The target is a HEAT repeat domain-containing protein from Bacteroidaceae, possibly just one domain of it. Its site is a largely helical surface where Trp46, Phe71, Met75 and Ile98 lie among charged residues such as Asp13, Asp68 and Arg101.

Target: MISTIEEYIRLCDSDCRSDNRRTIVEELSHDVVSTILNHYPERLVWLAHNKRLPLEVLEILSNNETEDIRFTVAMTRRCNRKIFENLLLDKSESIRLILVRNKKL

Starting nanobody: QVQLVESGGGLVQAGGSLRLSCAASGFTVRRHIMYWYRQAPGKEREWVAAIDPFGLETEYADSVKGRFTISRDNAKNTVYLQMNSLKPEDTAVYYCYVSLTRKYWGQGTQVTVSA

A model of the two together, with the target as the first chain:
């Protein structure tokens, strides 16, 4: 579990692939997630790749103004109904296409 | 200054292959989703492919899936589009794209597929 923003940032910015991978596969504390959401918008694409990220956080990110963040959410296999509804009406055609294929709806 | 420079376009017969390159500067491709788009004459620009920051997840438009492969070389800060089994309908200007603080497009590279 990654429990401090300093540790999360160090692991993300490391040249070591195993450090980077920890940010993808390990659970992040609520404090880390909240801090990134509120204060580090430039890291949201990377945050959205975390496989342990709560669906509530993915839902928030599915409404983000930045296309890359919404695209990242659409690439996951973790869409619930609300995320699907948000992305199905996305102004980006590429996001809509990926959503349909990834959900196999 | 952020810059994307495409290369590798050209004229090829149907059934042939081309590999496009997108050399990036002013940012690190490793940290961003990288995209290929294309625009055929008289048509809207359309998404072709995307690769995530980890390089393990890729997505493609239905029209190119199974024929095109997006990849990247983080050491060269470069993204590639391998295009196989090319068809005349693949004729277009191909663009590399990234969304950072704003949207950045390359100049494009022409791909022409003759029957």
């Amino acid at each position: 579990m990654i429990s401090t923003i300093e540790e999360y940032i160090r692991l993300c910015d490391s040249d070591c692939r195993s450090d980077n991978r920890r940010t993808i596969v390990e659970e992040l504390s609520h404090d880390v997630v909240s801090t990134i959401l509120n204060h580090y918008p430039e890291r949201l694409v990377w945050l959205a790749h975390n496989k342990r990220l709560p669906l509530e956080v993915l839902e928030i990110l599915s409404n983000n103004e930045t296309e890359d963040i919404r695209f990242t959410v659409a690439m996951t296999r973790r869409c619930n109904r609300k995320i699907f509804e948000n992305l199905l009406l996305d102004k980006s055609e590429s996001i809509r296409l990926i959503l349909v294929r990834n959900k196999k709806l | 200054q952020v810059q994307l420079v495409e290369s590798g376009g050209g004229l090829v017969q149907a059934g042939g292959s081309l590999r496009l390159s997108c050399a990036a500067s002013g940012f690190t491709v490793r940290r961003h989703i990288m995209y290929w788009y294309r625009q055929a004459p008289g048509k809207e620009r359309e998404w072709v492919a995307a690769i995530d920051p980890f390089g393990l997840e890729t997505e493609y438009a239905d029209s190119v899936k199974g024929r095109f492969t997006i990849s990247r070389d983080n050491a060269k800060n470069t993204v590639y589009l391998q295009m196989n089994s090319l068809k005349p309908e693949d004729t277009a200007v191909y663009y590399c794209y990234v969304s950072l603080t704003r949207k950045y497009w390359g100049q494009g590279t022409q791909v022409t597929v003759s029957a």

Numbering is sequential along each chain, not by antibody convention. All structures and binding changes here are computed, and none is measured. Each trial modifies the parent, the best design so far, and is compared with it.

Trial 1 combines p.Arg30His in CDR1 with p.Phe54Asn in CDR2 and ranks lower. In the parent, Arg30 hydrogen-bonds to the backbone of target Ser14, and Phe54 lies against target Ile24, Trp46 and His49. The variant cannot be placed reliably, so its contacts offer no explanation.

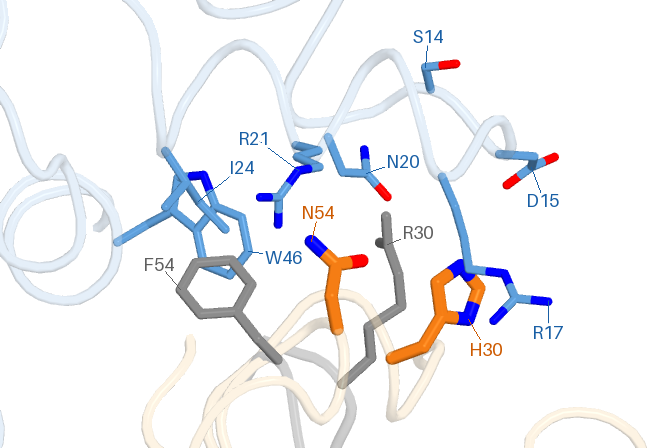
Substitutions p.Phe54Asn and p.Arg30His with target Ser14, Ile24 and Trp46; old side chains are gray, new ones orange and target residues blue. These views use one predicted model apiece and draw its polar contacts as dashes; some don't hold up in repeat predictions, and the text doesn't count them.

Trial 2 introduces p.Arg31Tyr and p.Tyr35His in CDR1 and p.Asp52Val in CDR2, and predicted affinity rises. Tyr31 trades a salt bridge to target Asp13 for a hydrogen bond, rests against Trp46 and removes a positive charge near Arg43. His35 preserves the hydrogen bond to target Asp68. Val52 meets target His49 and Met75 as aspartate did, perhaps with less cost in shedding water. All three are carried forward, their individual effects unresolved.

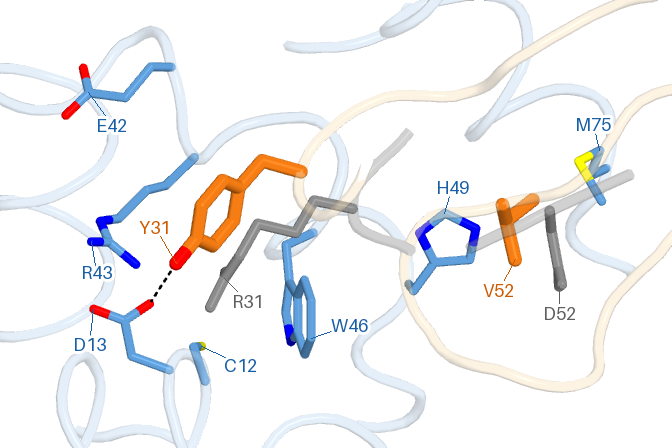
Substitutions p.Arg31Tyr and p.Asp52Val with target Asp13, Arg43, Trp46, His49 and Met75.

In trial 3, p.Leu56Tyr in CDR2 is computed to be favorable. Leucine makes no lasting contact, whereas tyrosine lies along target Arg17 and hydrogen-bonds to it. An aromatic ring with a polar tip plausibly suits arginine, and Tyr56 joins the parent.

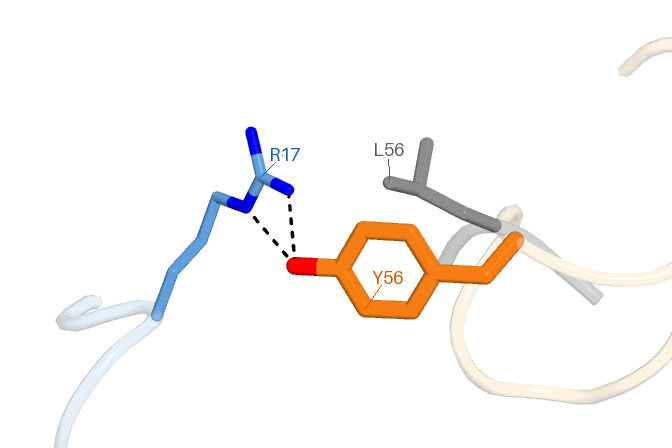
Substitution p.Leu56Tyr with target Arg17.

Trial 4, p.Ser99Asn in CDR3, gives a large predicted loss. Serine sits against target Asp68, while asparagine instead hydrogen-bonds to Glu67. Binder His35 also stops packing against Asp68, suggesting that the larger side chain unsettles a close fit.

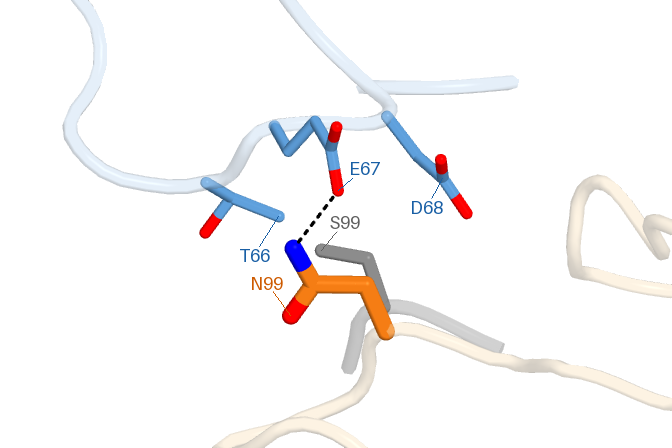
Substitution p.Ser99Asn with target Thr66, Glu67 and Asp68.

With p.Glu59Lys in CDR2 and p.Tyr97Val and p.Ser99Gly in CDR3, trial 5 sees predicted affinity fall. Lys59 still covers target Met75 and Ile98 but cannot form the salt bridge to Arg101. Val97 loses tyrosine's hydrogen bond and packing with target Glu67, while Gly99 bonds to Asp68 through its backbone. New salt bridges elsewhere apparently do not compensate.

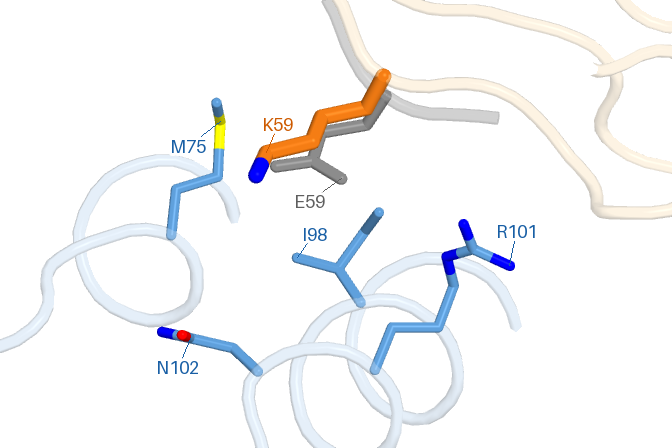
Substitution p.Glu59Lys with target Met75, Ile98 and Arg101.

Trial 6 makes p.Glu59Gly alone, which is predicted to diminish binding sharply. The salt bridge to target Arg101 disappears, as does most contact with Met75 and Ile98. The backbone of binder Tyr60 also releases Arg101. Glutamate therefore seems to supply both a complementary charge and a carbon stem for nonpolar contact.

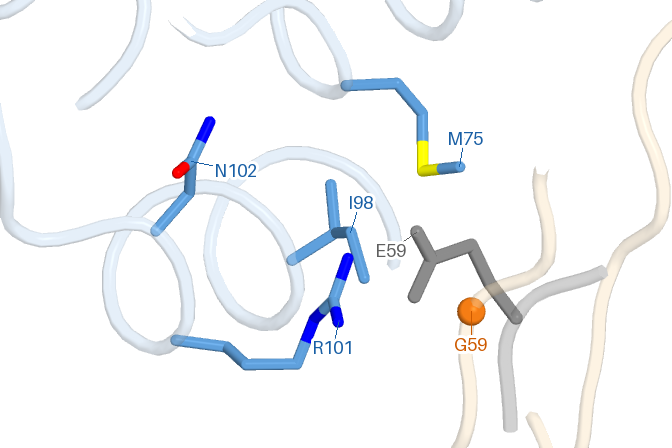
Substitution p.Glu59Gly with target Met75, Ile98 and Arg101.

Trial 7, p.His35Ile, ranks far lower. Histidine hydrogen-bonds to target Asp68 and touches Phe71, as the original tyrosine did. Isoleucine cannot donate that bond, a possible cause, although the modelled complex is too uncertain to confirm it.

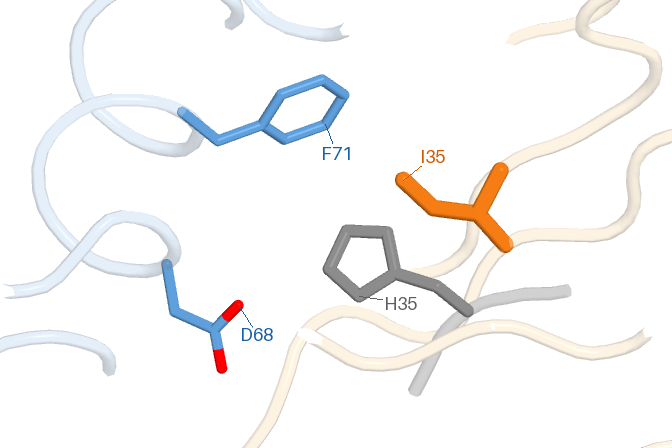
Substitution p.His35Ile with target Asp68 and Phe71.

In trial 8, p.Pro53Gly, p.Tyr56Gly and p.Tyr97Asn together are computed to be unfavorable. CDR2 gives up proline's contact with target Val45 and Trp46 and tyrosine's with Arg17, while Asn97 no longer holds target Glu67. Each replacement removes a ring from the interface, and any could contribute.

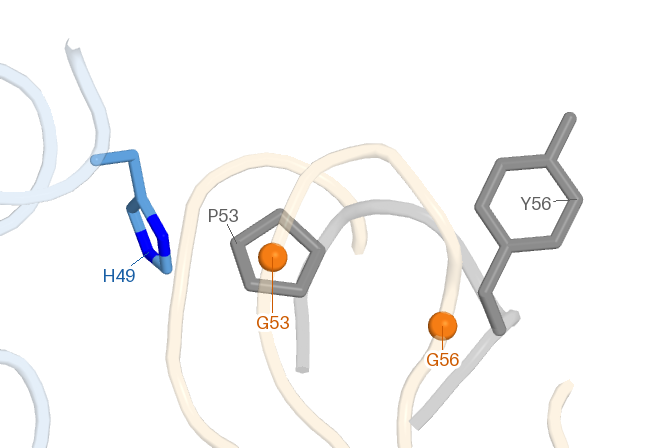
Substitutions p.Pro53Gly and p.Tyr56Gly with target His49, the old binder overlaid on the new pose.

Trial 9 pairs p.Val29Phe in CDR1 with p.Gly55Gln in CDR2 for a predicted gain. Direct contacts explain little: position 29 stays clear of the target, and Gln55 only grazes Arg17. However, binder Arg30 gains a salt bridge to target Asp13 and contact with Trp46, and binder Tyr31 gains a hydrogen bond to Arg43. The effect may thus come from a repositioned CDR1. Both substitutions are kept.

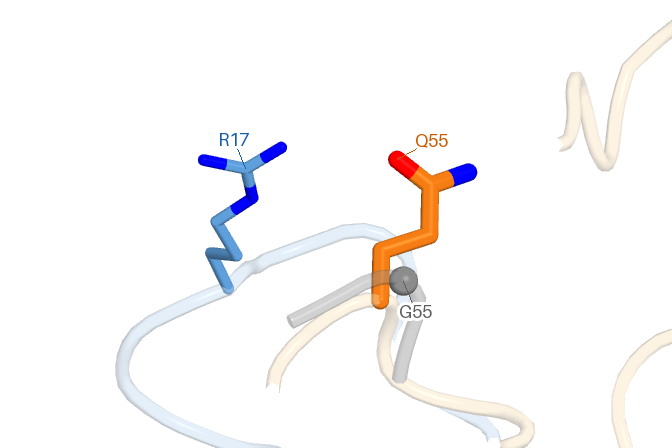
Substitution p.Gly55Gln with target Arg17.

Predicted affinity falls steeply with p.Ser99His in trial 10. In this parent, serine nestles against target Asp68 and bonds to its backbone. Histidine engages Thr66 and Glu67 instead, and binder Tyr97 stops packing against Glu67. As with asparagine, added bulk appears to be poorly accommodated.

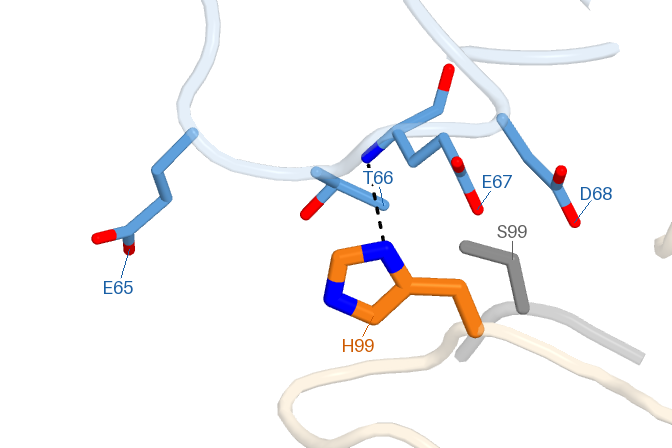
Substitution p.Ser99His with target Thr66, Glu67 and Asp68.

Trial 11 combines p.Glu59Gln with p.Leu100Gly in CDR3 and ranks lower. Gln59 keeps the nonpolar contacts and adds target Phe71, but offers Arg101 only a neutral hydrogen bond. Position 100 skims target Thr66 either way, although neighboring Ser99 loses its bond to the Asp68 backbone. The missing charge or a looser CDR3 could be responsible.

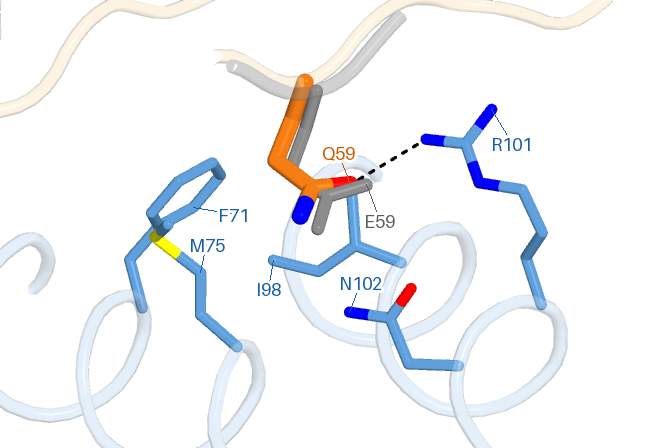
Substitution p.Glu59Gln with target Phe71, Met75, Ile98 and Arg101.

For trial 12, p.Tyr31Met, p.Phe54His and p.Tyr97Met bring a large predicted loss. Met31 still touches target Trp46 but cannot reproduce the hydrogen bonds to Asp13 and Arg43. His54 keeps the contacts with target Ile24 and Trp46 and adds His49, while Met97 leaves Glu67. The loss of both tyrosines is a plausible explanation, though not an isolated one.

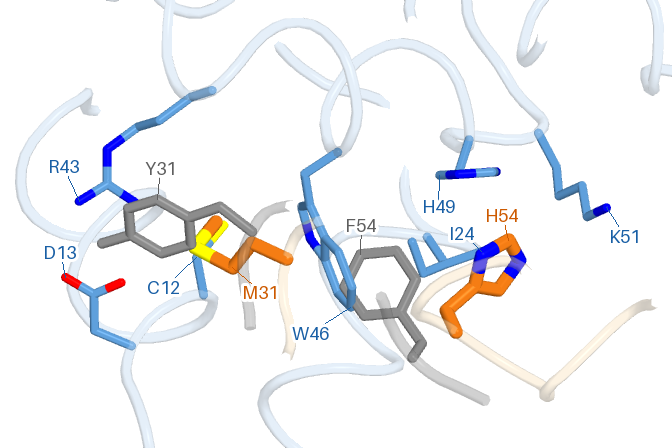
Substitutions p.Phe54His and p.Tyr31Met with target Asp13, Ile24, Arg43, Trp46 and His49.

Trial 13 carries p.Tyr31Phe, p.Ile33Phe and p.Ser99Arg, which are predicted to diminish binding greatly. Without a hydroxyl, Phe31 retains target Trp46 but loses its polar partners. Phe33, in CDR1, spreads beyond isoleucine's footprint to target Thr72 and Met75, while binder His35 parts from Phe71. Arg99 only brushes Glu67 and Asp68, so even an opposite charge does not appear to make up for bulk there.

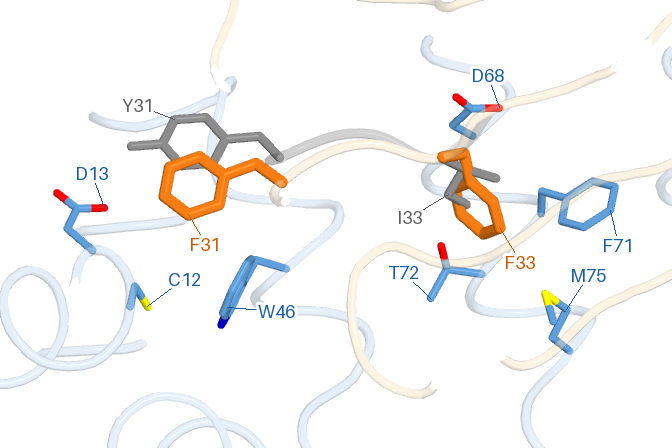
Substitutions p.Ile33Phe and p.Tyr31Phe with target Asp13, Trp46, Phe71, Thr72 and Met75.

In trial 14, p.Tyr31Arg, p.Val52Met and p.Tyr56Ile rank below the parent. Arg31 regains its salt bridge to target Asp13, but binder Arg30 loses its own, and a positive charge again lies near target Arg43. Met52 reaches further, to target Phe71 and Thr72. Ile56 makes no persistent contact, though Tyr56 is itself only marginally engaged in this parent. Less suitable charge placement may outweigh the extra packing.

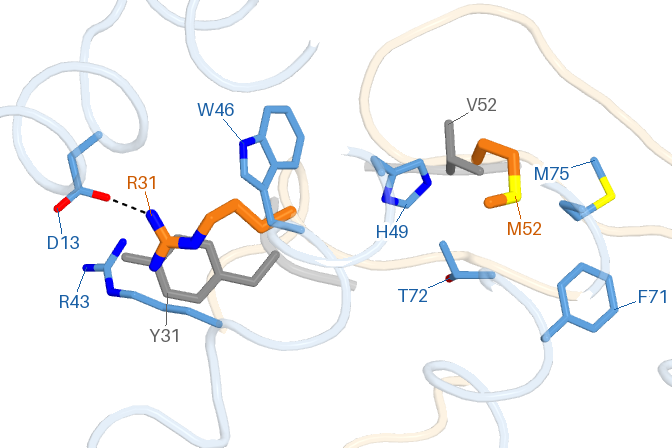
Substitutions p.Tyr31Arg and p.Val52Met with target Asp13, Arg43, Phe71 and Thr72.

Trial 15 brings p.Tyr31Asp, p.Ile33Thr and p.Phe54Gly, computed to be strongly unfavorable. Asp31 and Gly54 retain only faint contact with target Trp46, which both aromatic rings previously covered. Thr33 hydrogen-bonds to target Asp68 but leaves Val45, and binder His35 loses its hold on Asp68. The new polar contacts probably cannot replace so much lost surface.

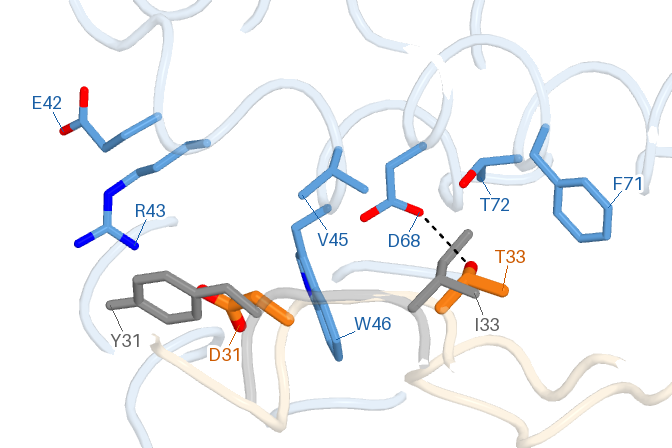
Substitutions p.Ile33Thr and p.Tyr31Asp with target Val45, Trp46, Asp68 and Phe71.

With p.Ile33Tyr, p.His35Tyr and p.Phe54Tyr in trial 16, predicted affinity drops substantially. Tyr33 adds hydrogen bonds to target His49 and Thr72, and Tyr35 still bonds to Asp68. Yet Tyr54 loses target Ile24, and binder Ser99 detaches from Asp68. Crowding by the larger side chains is one possible reading.

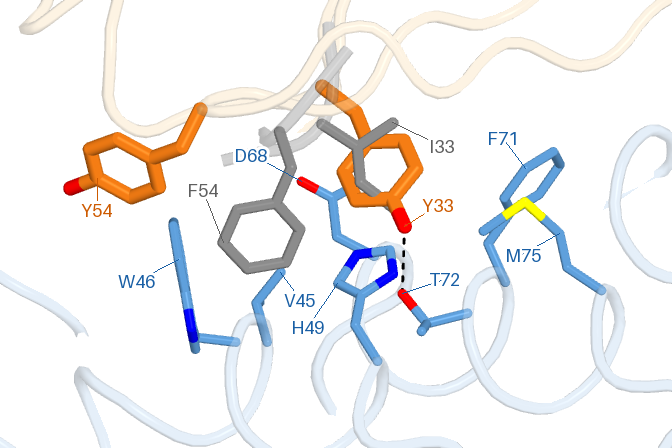
Substitutions p.Ile33Tyr and p.Phe54Tyr with target Trp46, His49, Asp68 and Thr72.

The best design is that of trial 9, carrying p.Val29Phe, p.Arg31Tyr, p.Tyr35His, p.Asp52Val, p.Gly55Gln and p.Leu56Tyr. It ranks far above the starting nanobody, and its interface is modelled with confidence.

Final nanobody: QVQLVESGGGLVQAGGSLRLSCAASGFTFRYHIMHWYRQAPGKEREWVAAIVPFQYETEYADSVKGRFTISRDNAKNTVYLQMNSLKPEDTAVYYCYVSLTRKYWGQGTQVTVSA

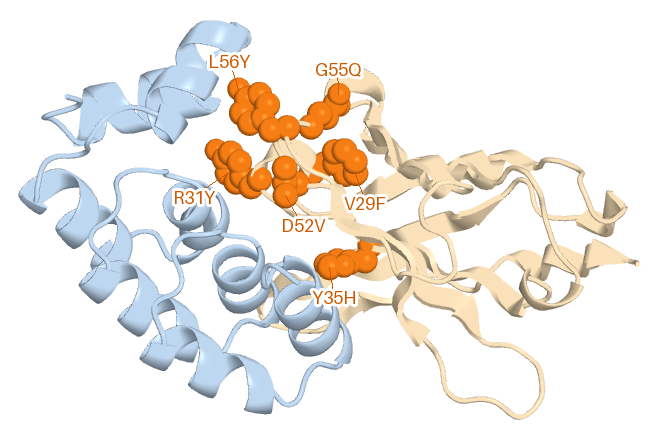
The final complex, with the target pale blue, the binder pale orange and side chains that differ from the start as orange spheres.

The predictions favor a binder that covers the target's nonpolar surface while satisfying the charges around it. Single substitutions give the clearest guidance: a small serine at binder position 99 and a hydrogen-bonding ring, histidine, at 35, both against target Asp68, and glutamate at 59, spanning Met75 and Ile98 to reach Arg101. Tyrosine is preferred to leucine at 56, although its contact with target Arg17 fades in the final model.

Combined substitutions suggest, less firmly, tyrosine at binder position 31 between target Asp13 and Arg43, and at 97 against Glu67. They also point to Arg30, Pro53 and Phe54 around target Trp46, and to compact nonpolar side chains at 33 and 52. Binder framework residues Trp47 and Asp62, never varied, meet target Phe71 and Arg101 respectively. The predictions discourage enlarging position 99, removing the hydrogen-bond donor at 35 or the acid at 59, and perhaps placing aromatic rings at 33, where added contacts accompany lower-ranked designs.